# Fitting a helical minibinder to a phosphohexomutase domain

A methionine lies exposed on a β-strand of the target, a bacterial alpha-D-phosphohexomutase C-terminal domain-containing protein. The same face carries aromatic side chains, several arginines and a polar loop. A 93-residue minibinder meets it with helices 2 and 3.

Target sequence: MIQEVYDVVGSFAMGRIDLHITEEIKQTVLANCKAGKYASFGNYTIEKVEDLDGFKFHLGNGEWVMIRASGTEPVLRVYSESSTQEKAEAILQACKHTILA

Starting binder: QSRRERFKRKFFRLFRRYAREAEENDLEEARSFLSEEAFRLAARNVSDRDEAFRVIFELDDLFEERGPEPTREEVEELAEKYFELFWEVIERN

All structures and outcomes here are computed predictions, untested by experiment. Each trial edits binder residues in the best design so far, called the parent, and edits carry forward only when the variant replaces it.

## Helix 3 and its surroundings

Trial 1 makes Ile56→Phe/Glu64→Phe. Ile56 rests on target Met14, while Glu64 hydrogen-bonds to the target's Ser70–Thr72 loop and pairs with its Arg77. With these edits, the binder is predicted to bind far worse. No reliable pose emerges. Losing the polar network is a plausible cause, although either new ring could be responsible.

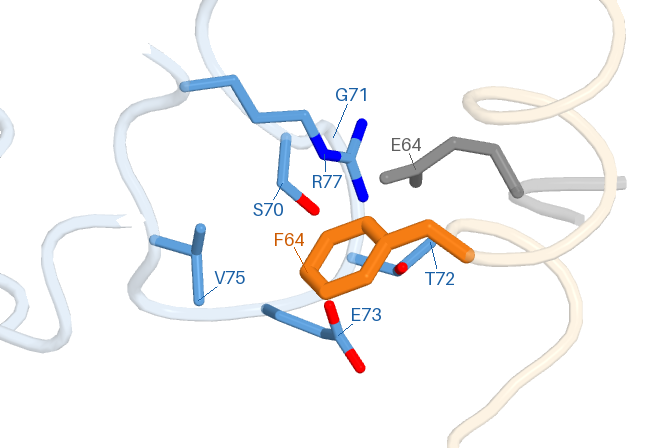
Glu64→Phe overlaid on the parent's pose near Ser70, Thr72 and Arg77, with the old side chain gray, the new orange and target residues blue. Here and below, any dashes link polar atoms that lie close in one sampled model; some don't hold up in repeat predictions, and the text doesn't count them.

Trial 2 makes Phe53→Ile, replacing a ring nestled among target Phe12, Met14, Trp64 and Glu81. Of parent and variant, the better predicted binder is the parent. The variant cannot be placed with confidence, but a smaller, branched side chain probably covers this broad patch poorly.

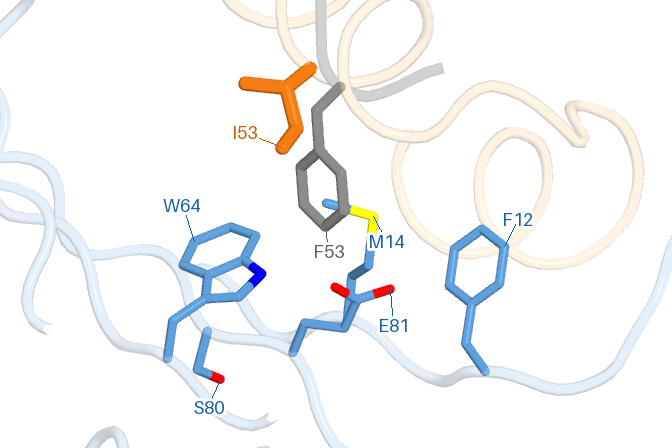
Phe53→Ile among target Phe12, Met14, Trp64 and Glu81.

Trial 3 makes Glu28→Asp/Phe53→Trp, changing the same ring and a helix 2 acid that hydrogen-bonds to target His20. The modelled interaction is stronger, and the variant becomes the parent. Asp28 preserves the histidine contact. Trp53 leaves target Phe12 but reaches Tyr79 and Ser80 and hydrogen-bonds to Glu81. The larger ring, with its NH donor, may explain the gain, though neither edit is tested alone.

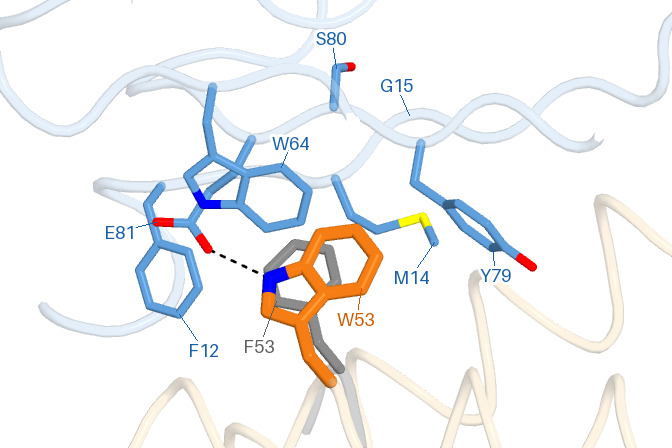
Phe53→Trp beside target Met14, Trp64, Tyr79 and Glu81.

## Helix 2 and the target's strands

Trial 4 makes Glu36→Lys/Arg40→Tyr. Glu36 hydrogen-bonds to target Gln85, which Arg40 only grazes. According to the model, the pair increases binding, and both edits are kept. Lys36 lies against target Met14. Tyr40 contacts target Tyr6, Val9 and Met14, hydrogen-bonding to Gln85 and the backbones of Tyr6 and Met14. Both edits may help by burying nonpolar surface.

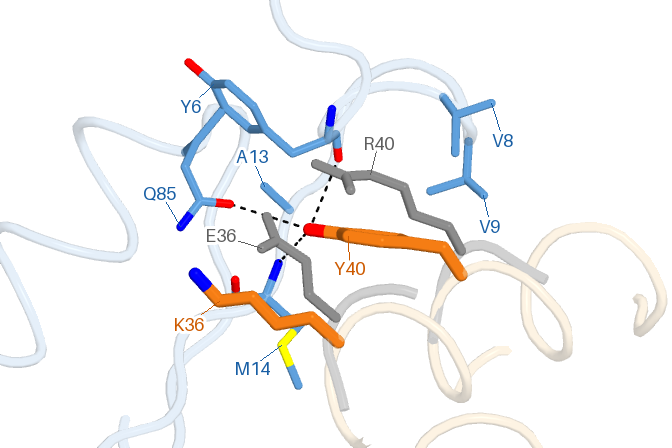
Glu36→Lys/Arg40→Tyr near target Tyr6, Val9, Met14 and Gln85.

Trial 5 makes Phe39→Asp/Glu64→Gly. Phe39 covers target Phe12 and Met14, and Glu64 holds the target's polar loop and Arg77. The resulting binder is expected to bind much worse. Asp39 pairs with target Arg16, Gly64 scarcely reaches the loop, and the pose shifts, separating binder Asp28 from target His20. The new salt bridge apparently cannot repay these losses.

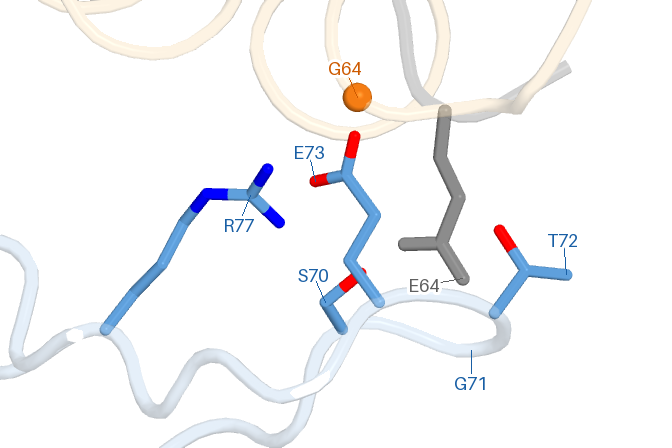
Glu64→Gly beside target Ser70, Thr72 and Arg77.

Trial 6 makes Lys36→Val, shortening a side chain that leans on target Met14. Between the two designs, the prediction favors the parent. Valine still touches Met14, and binder Glu37 gains contact with target Met1, so contacts alone do not explain the decline. Lysine's length or positive charge may matter, as may valine's poorer fit to a helix.

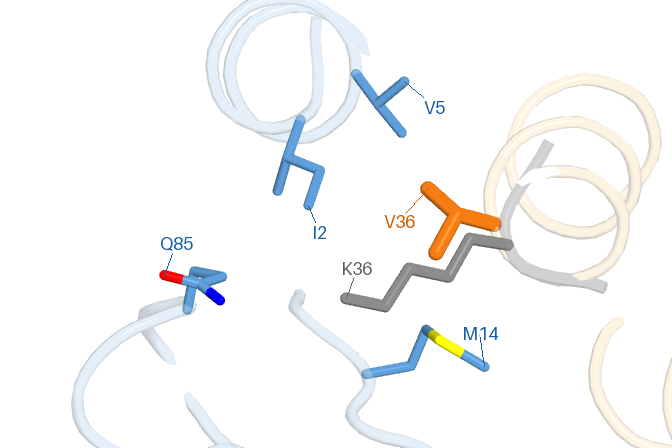
Lys36→Val near target Val5, Met14 and Gln85.

Trial 7 makes Asp28→Leu/Arg31→Tyr. Asp28 bonds to target His20 but sits near the like-charged Asp18, while Arg31 lies near target Arg16 and Arg77. The computed interaction is far weaker than the parent's. Neither new residue maintains a target contact, suggesting that relief from repulsion does not make up for the lost histidine bond. The edits' separate shares are unknown.

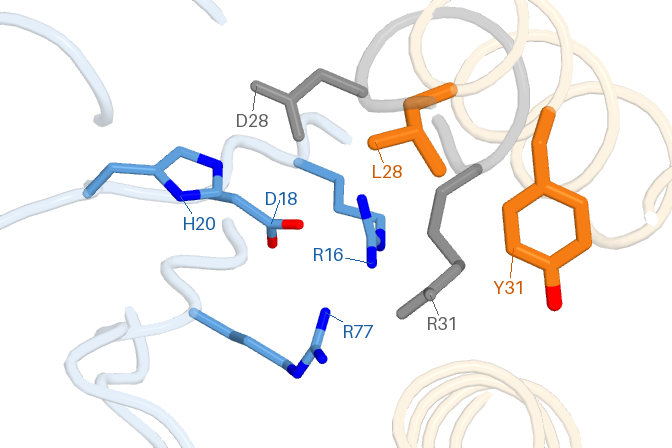
Asp28→Leu/Arg31→Tyr near target Arg16, Asp18, His20 and Arg77.

## The aromatic face and its polar border

Trial 8 makes Phe57→Asn on helix 3, where the ring lies against target Met66, Arg68 and Tyr79. In the model, this edit sharply decreases binding. Asn57 retains only Arg68. A small amide probably cannot replace the broad nonpolar surface that a ring offers to methionine and tyrosine.

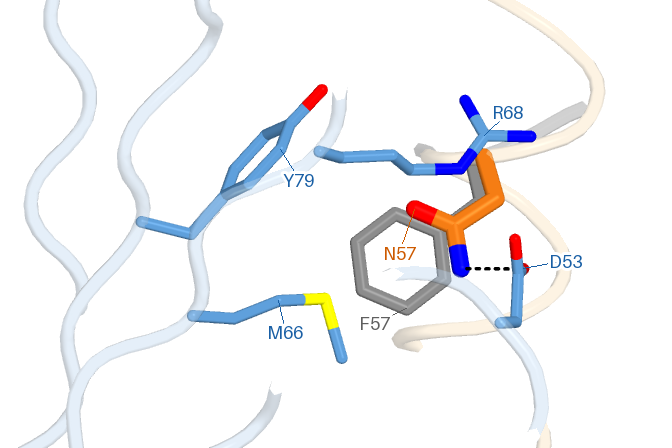
Phe57→Asn among target Met66, Arg68 and Tyr79.

Trial 9 makes Phe39→Val/Glu64→Trp, altering the ring over target Phe12 and Met14 and the acid at the polar loop. With both in place, predicted binding is far worse. Val39 has no stable partner, and the new tryptophan rests on target Val75 and Arg77 without the acid's polar bonds. The binder shifts and releases target His20. Bulk at one position seemingly cannot offset the specific contacts lost at both.

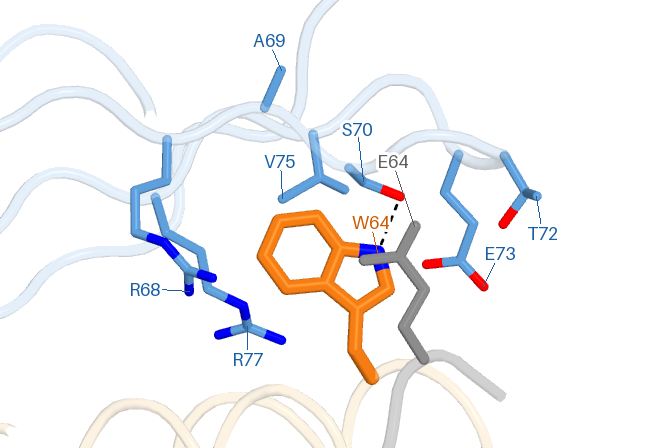
Binder Glu64→Trp beside target Ser70, Val75 and Arg77.

Trial 10 makes Asp28→Glu/Tyr40→Phe. Asp28 engages target His20, and Tyr40 hydrogen-bonds to the target's backbone and Gln85. The parent is the better binder of the two in the prediction. Glu28 keeps the histidine contact, whereas Phe40 loses the hydrogen bonds and touches only target Tyr6 and Asp7. The hydroxyl likely positions the ring, though reverting position 28 may also contribute.

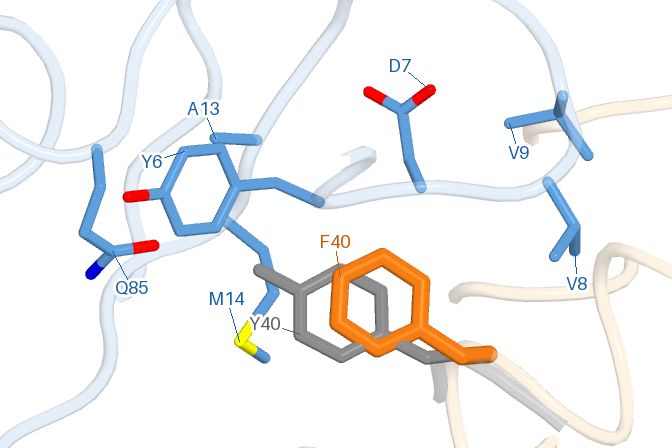
Tyr40→Phe near target Tyr6, Asp7, Met14 and Gln85.

Trial 11 makes Ser32→Lys/Asp61→Glu. Ser32 brushes target Arg16, and Asp61 forms a salt bridge with target Arg68. The modelled interaction roughly matches the parent's, so the parent stays. Glu61 preserves the bridge, and Lys32 remains peripheral. Position 61 appears to accept either acid.

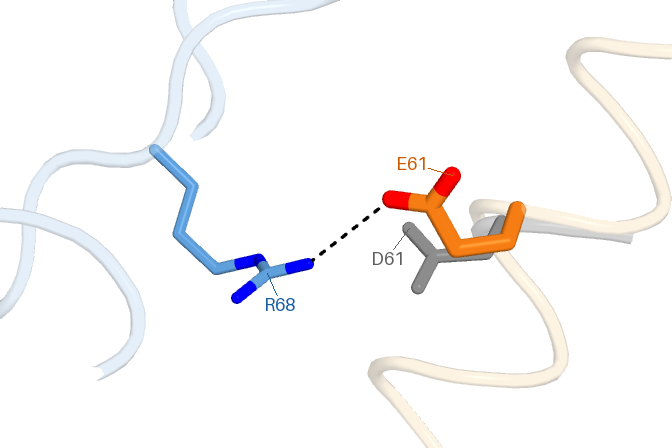
Asp61→Glu beside target Arg68.

Trial 12 makes Phe39→Leu, changing only the residue that covers target Phe12 and Met14. According to the model, binding decreases. Leucine keeps both partners, but neighboring binder Tyr40 loses its hydrogen bond to the target's Met14 backbone. The flat ring may both fill this patch better and help seat its neighbor.

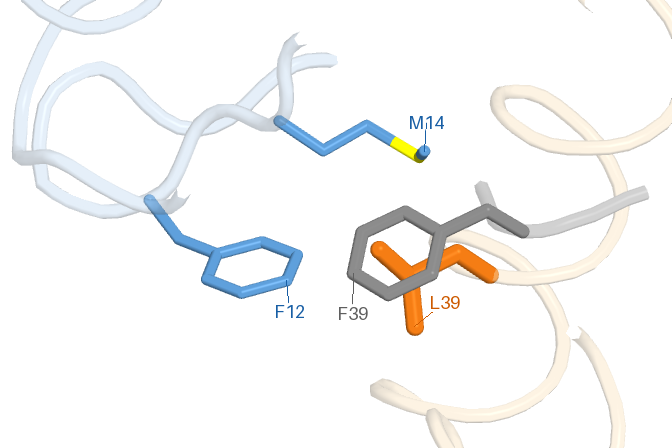
Phe39→Leu against target Phe12 and Met14.

## The charged flanks

Trial 13 makes Asp28→Ser/Asp60→Glu. Asp28 bonds to target His20, while Asp60 pairs with target Arg16, touches Arg77 and hydrogen-bonds to Tyr79. So edited, the binder is expected to bind worse. Ser28 hardly reaches the histidine. Glu60 keeps target Tyr79 but trades its other partners for Arg68. Even a conserved charge can thus be redirected by extra length, although either edit could cause the decline.

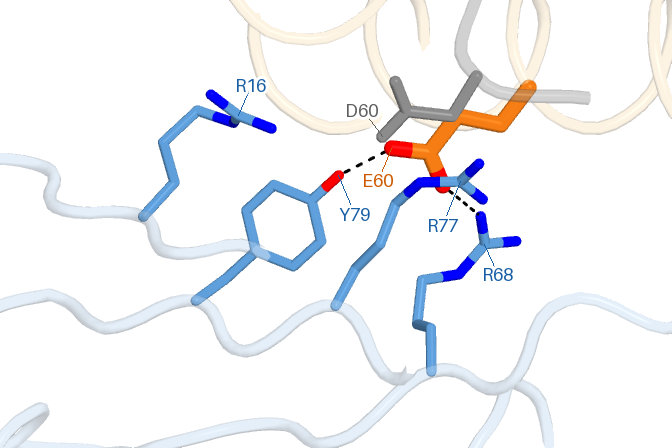
Asp60→Glu among target Arg16, Arg68, Arg77 and Tyr79.

Trial 14 makes Asp28→Ser/Lys36→His, at the contacts with target His20 and Met14, respectively. Of the two designs, the parent has the better computed binding. Ser28 again lacks the hydrogen bond, while His36 still meets Met14. The missing bond may be responsible, as may a shorter, largely neutral side chain at position 36.

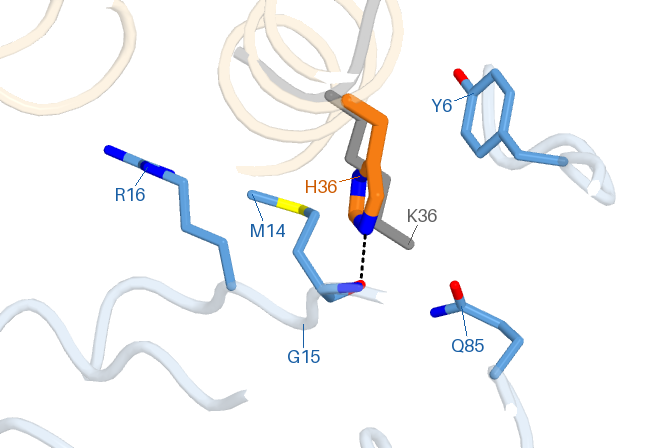
Lys36→His near target Tyr6, Met14 and Arg16.

Trial 15 makes Lys36→Arg, again over target Met14. The predicted interaction is about as strong as the parent's, and lysine is retained. Arginine keeps the methionine contact. Taken with valine and histidine, this suggests a preference for a long, positively charged side chain whose aliphatic stem can lie along the target.

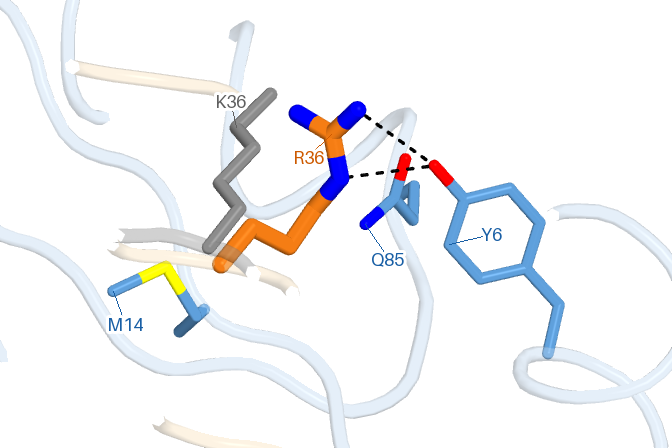
Lys36→Arg near target Tyr6, Met14 and Gln85.

Trial 16 makes Asp28→Gln/Ser35→Asp. Asp28 sits against target His20, and Ser35 skims target Met14 and Arg16. The model indicates decreased binding. Gln28 keeps the histidine hydrogen bond but loses the close packing. Asp35 gains a salt bridge to target Arg16, while binder Tyr40 loses its backbone bond to target Met14. These losses may outweigh the added charge pair.

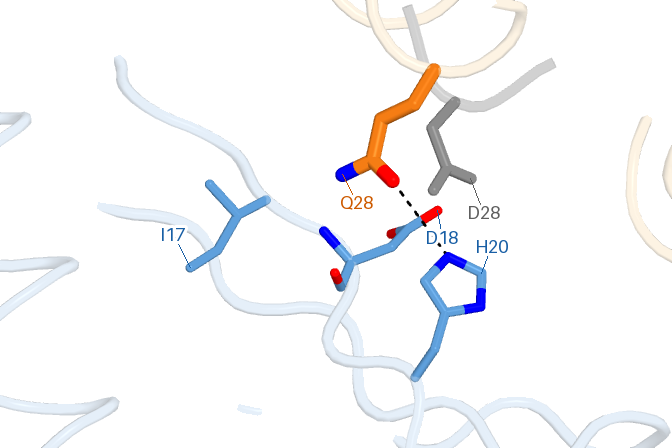
Asp28→Gln beside target Asp18 and His20.

## The polar loop and the nonpolar patches

Trial 17 makes Glu64→Asp, shortening the acid that bonds to the backbone of target Gly71 and Thr72 and pairs with Arg77. With this edit, the binder is predicted to bind better, and it becomes the parent. Asp64 hydrogen-bonds to target Ser70, makes a backbone hydrogen bond with Thr72 and retains the salt bridge. Being less flexible, aspartate may hold the loop at a lower entropic cost.

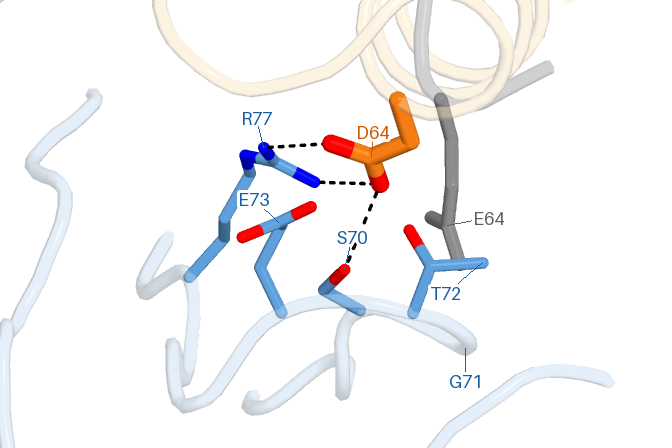
Glu64→Asp beside target Ser70, Gly71, Thr72 and Arg77.

Trial 18 makes Phe33→Tyr/Leu78→Val. Phe33 touches target Ile2, whereas Leu78, on helix 4, has no lasting target contact. The better predicted binder of the two is the parent. Neither new residue holds onto the target. The hydroxyl may disfavor the nonpolar contact, or valine may disturb the binder's own fold.

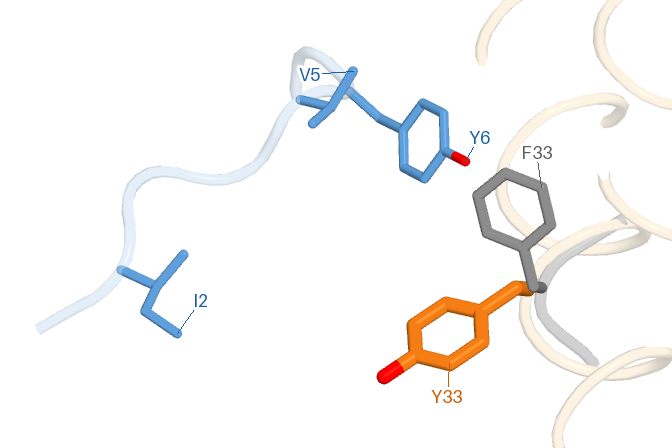
Phe33→Tyr near target Ile2, Val5 and Tyr6.

Trial 19 makes Glu37→Leu/Phe57→Ile. Glu37 grazes target Val5, and Phe57 spans target Met66, Arg68 and Tyr79. The modelled interaction is much weaker than the parent's. Leu37 stays marginal, Ile57 keeps only Arg68, and binder Asp64 loses its backbone bond with target Thr72. The resemblance to Asn57 points to the missing ring and suggests that hydrophobicity alone is insufficient.

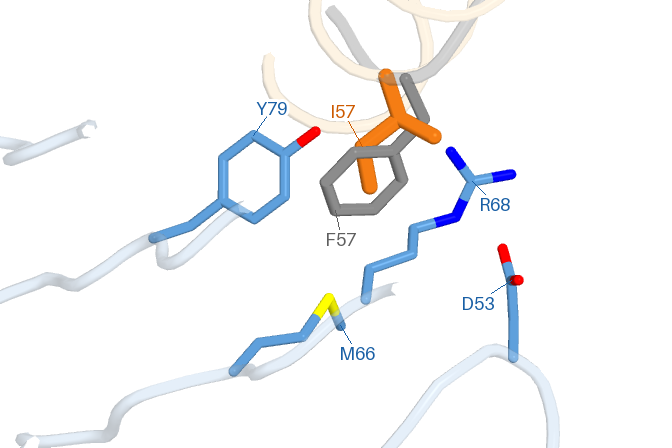
Phe57→Ile among target Met66, Arg68 and Tyr79.

## The whole interface

The best design comes from trial 17 and carries Glu28→Asp/Glu36→Lys/Arg40→Tyr/Phe53→Trp/Glu64→Asp. Its interface is confidently modelled, and it is predicted to bind far better than the starting binder.

Final binder: QSRRERFKRKFFRLFRRYAREAEENDLDEARSFLSKEAFYLAARNVSDRDEAWRVIFELDDLFDERGPEPTREEVEELAEKYFELFWEVIERN

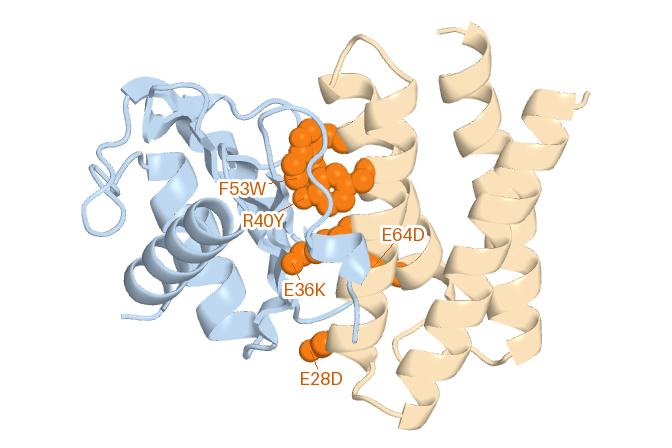
The final complex, with the target pale blue, the binder pale orange and side chains that differ from the start as orange spheres.

The predictions favor an aromatic center over target Phe12, Met14, Trp64, Met66 and Tyr79. Single edits support rings at binder positions 39, 53 and 57. Trp53 and Tyr40 combine packing with hydrogen bonds, though their advantage is inferred from paired edits. Beside them, position 36 suits lysine or arginine.

Around this center, the predictions favor well-placed binder acids: Asp64 at the target's polar loop and Arg77, either acid at position 61 facing target Arg68, and, less certainly, Asp60 at target Arg16 and Asp28 at target His20. They argue against replacing the central rings with aliphatic or small polar side chains, removing the acid at position 64, or giving up established contacts to gain a salt bridge or separate like charges.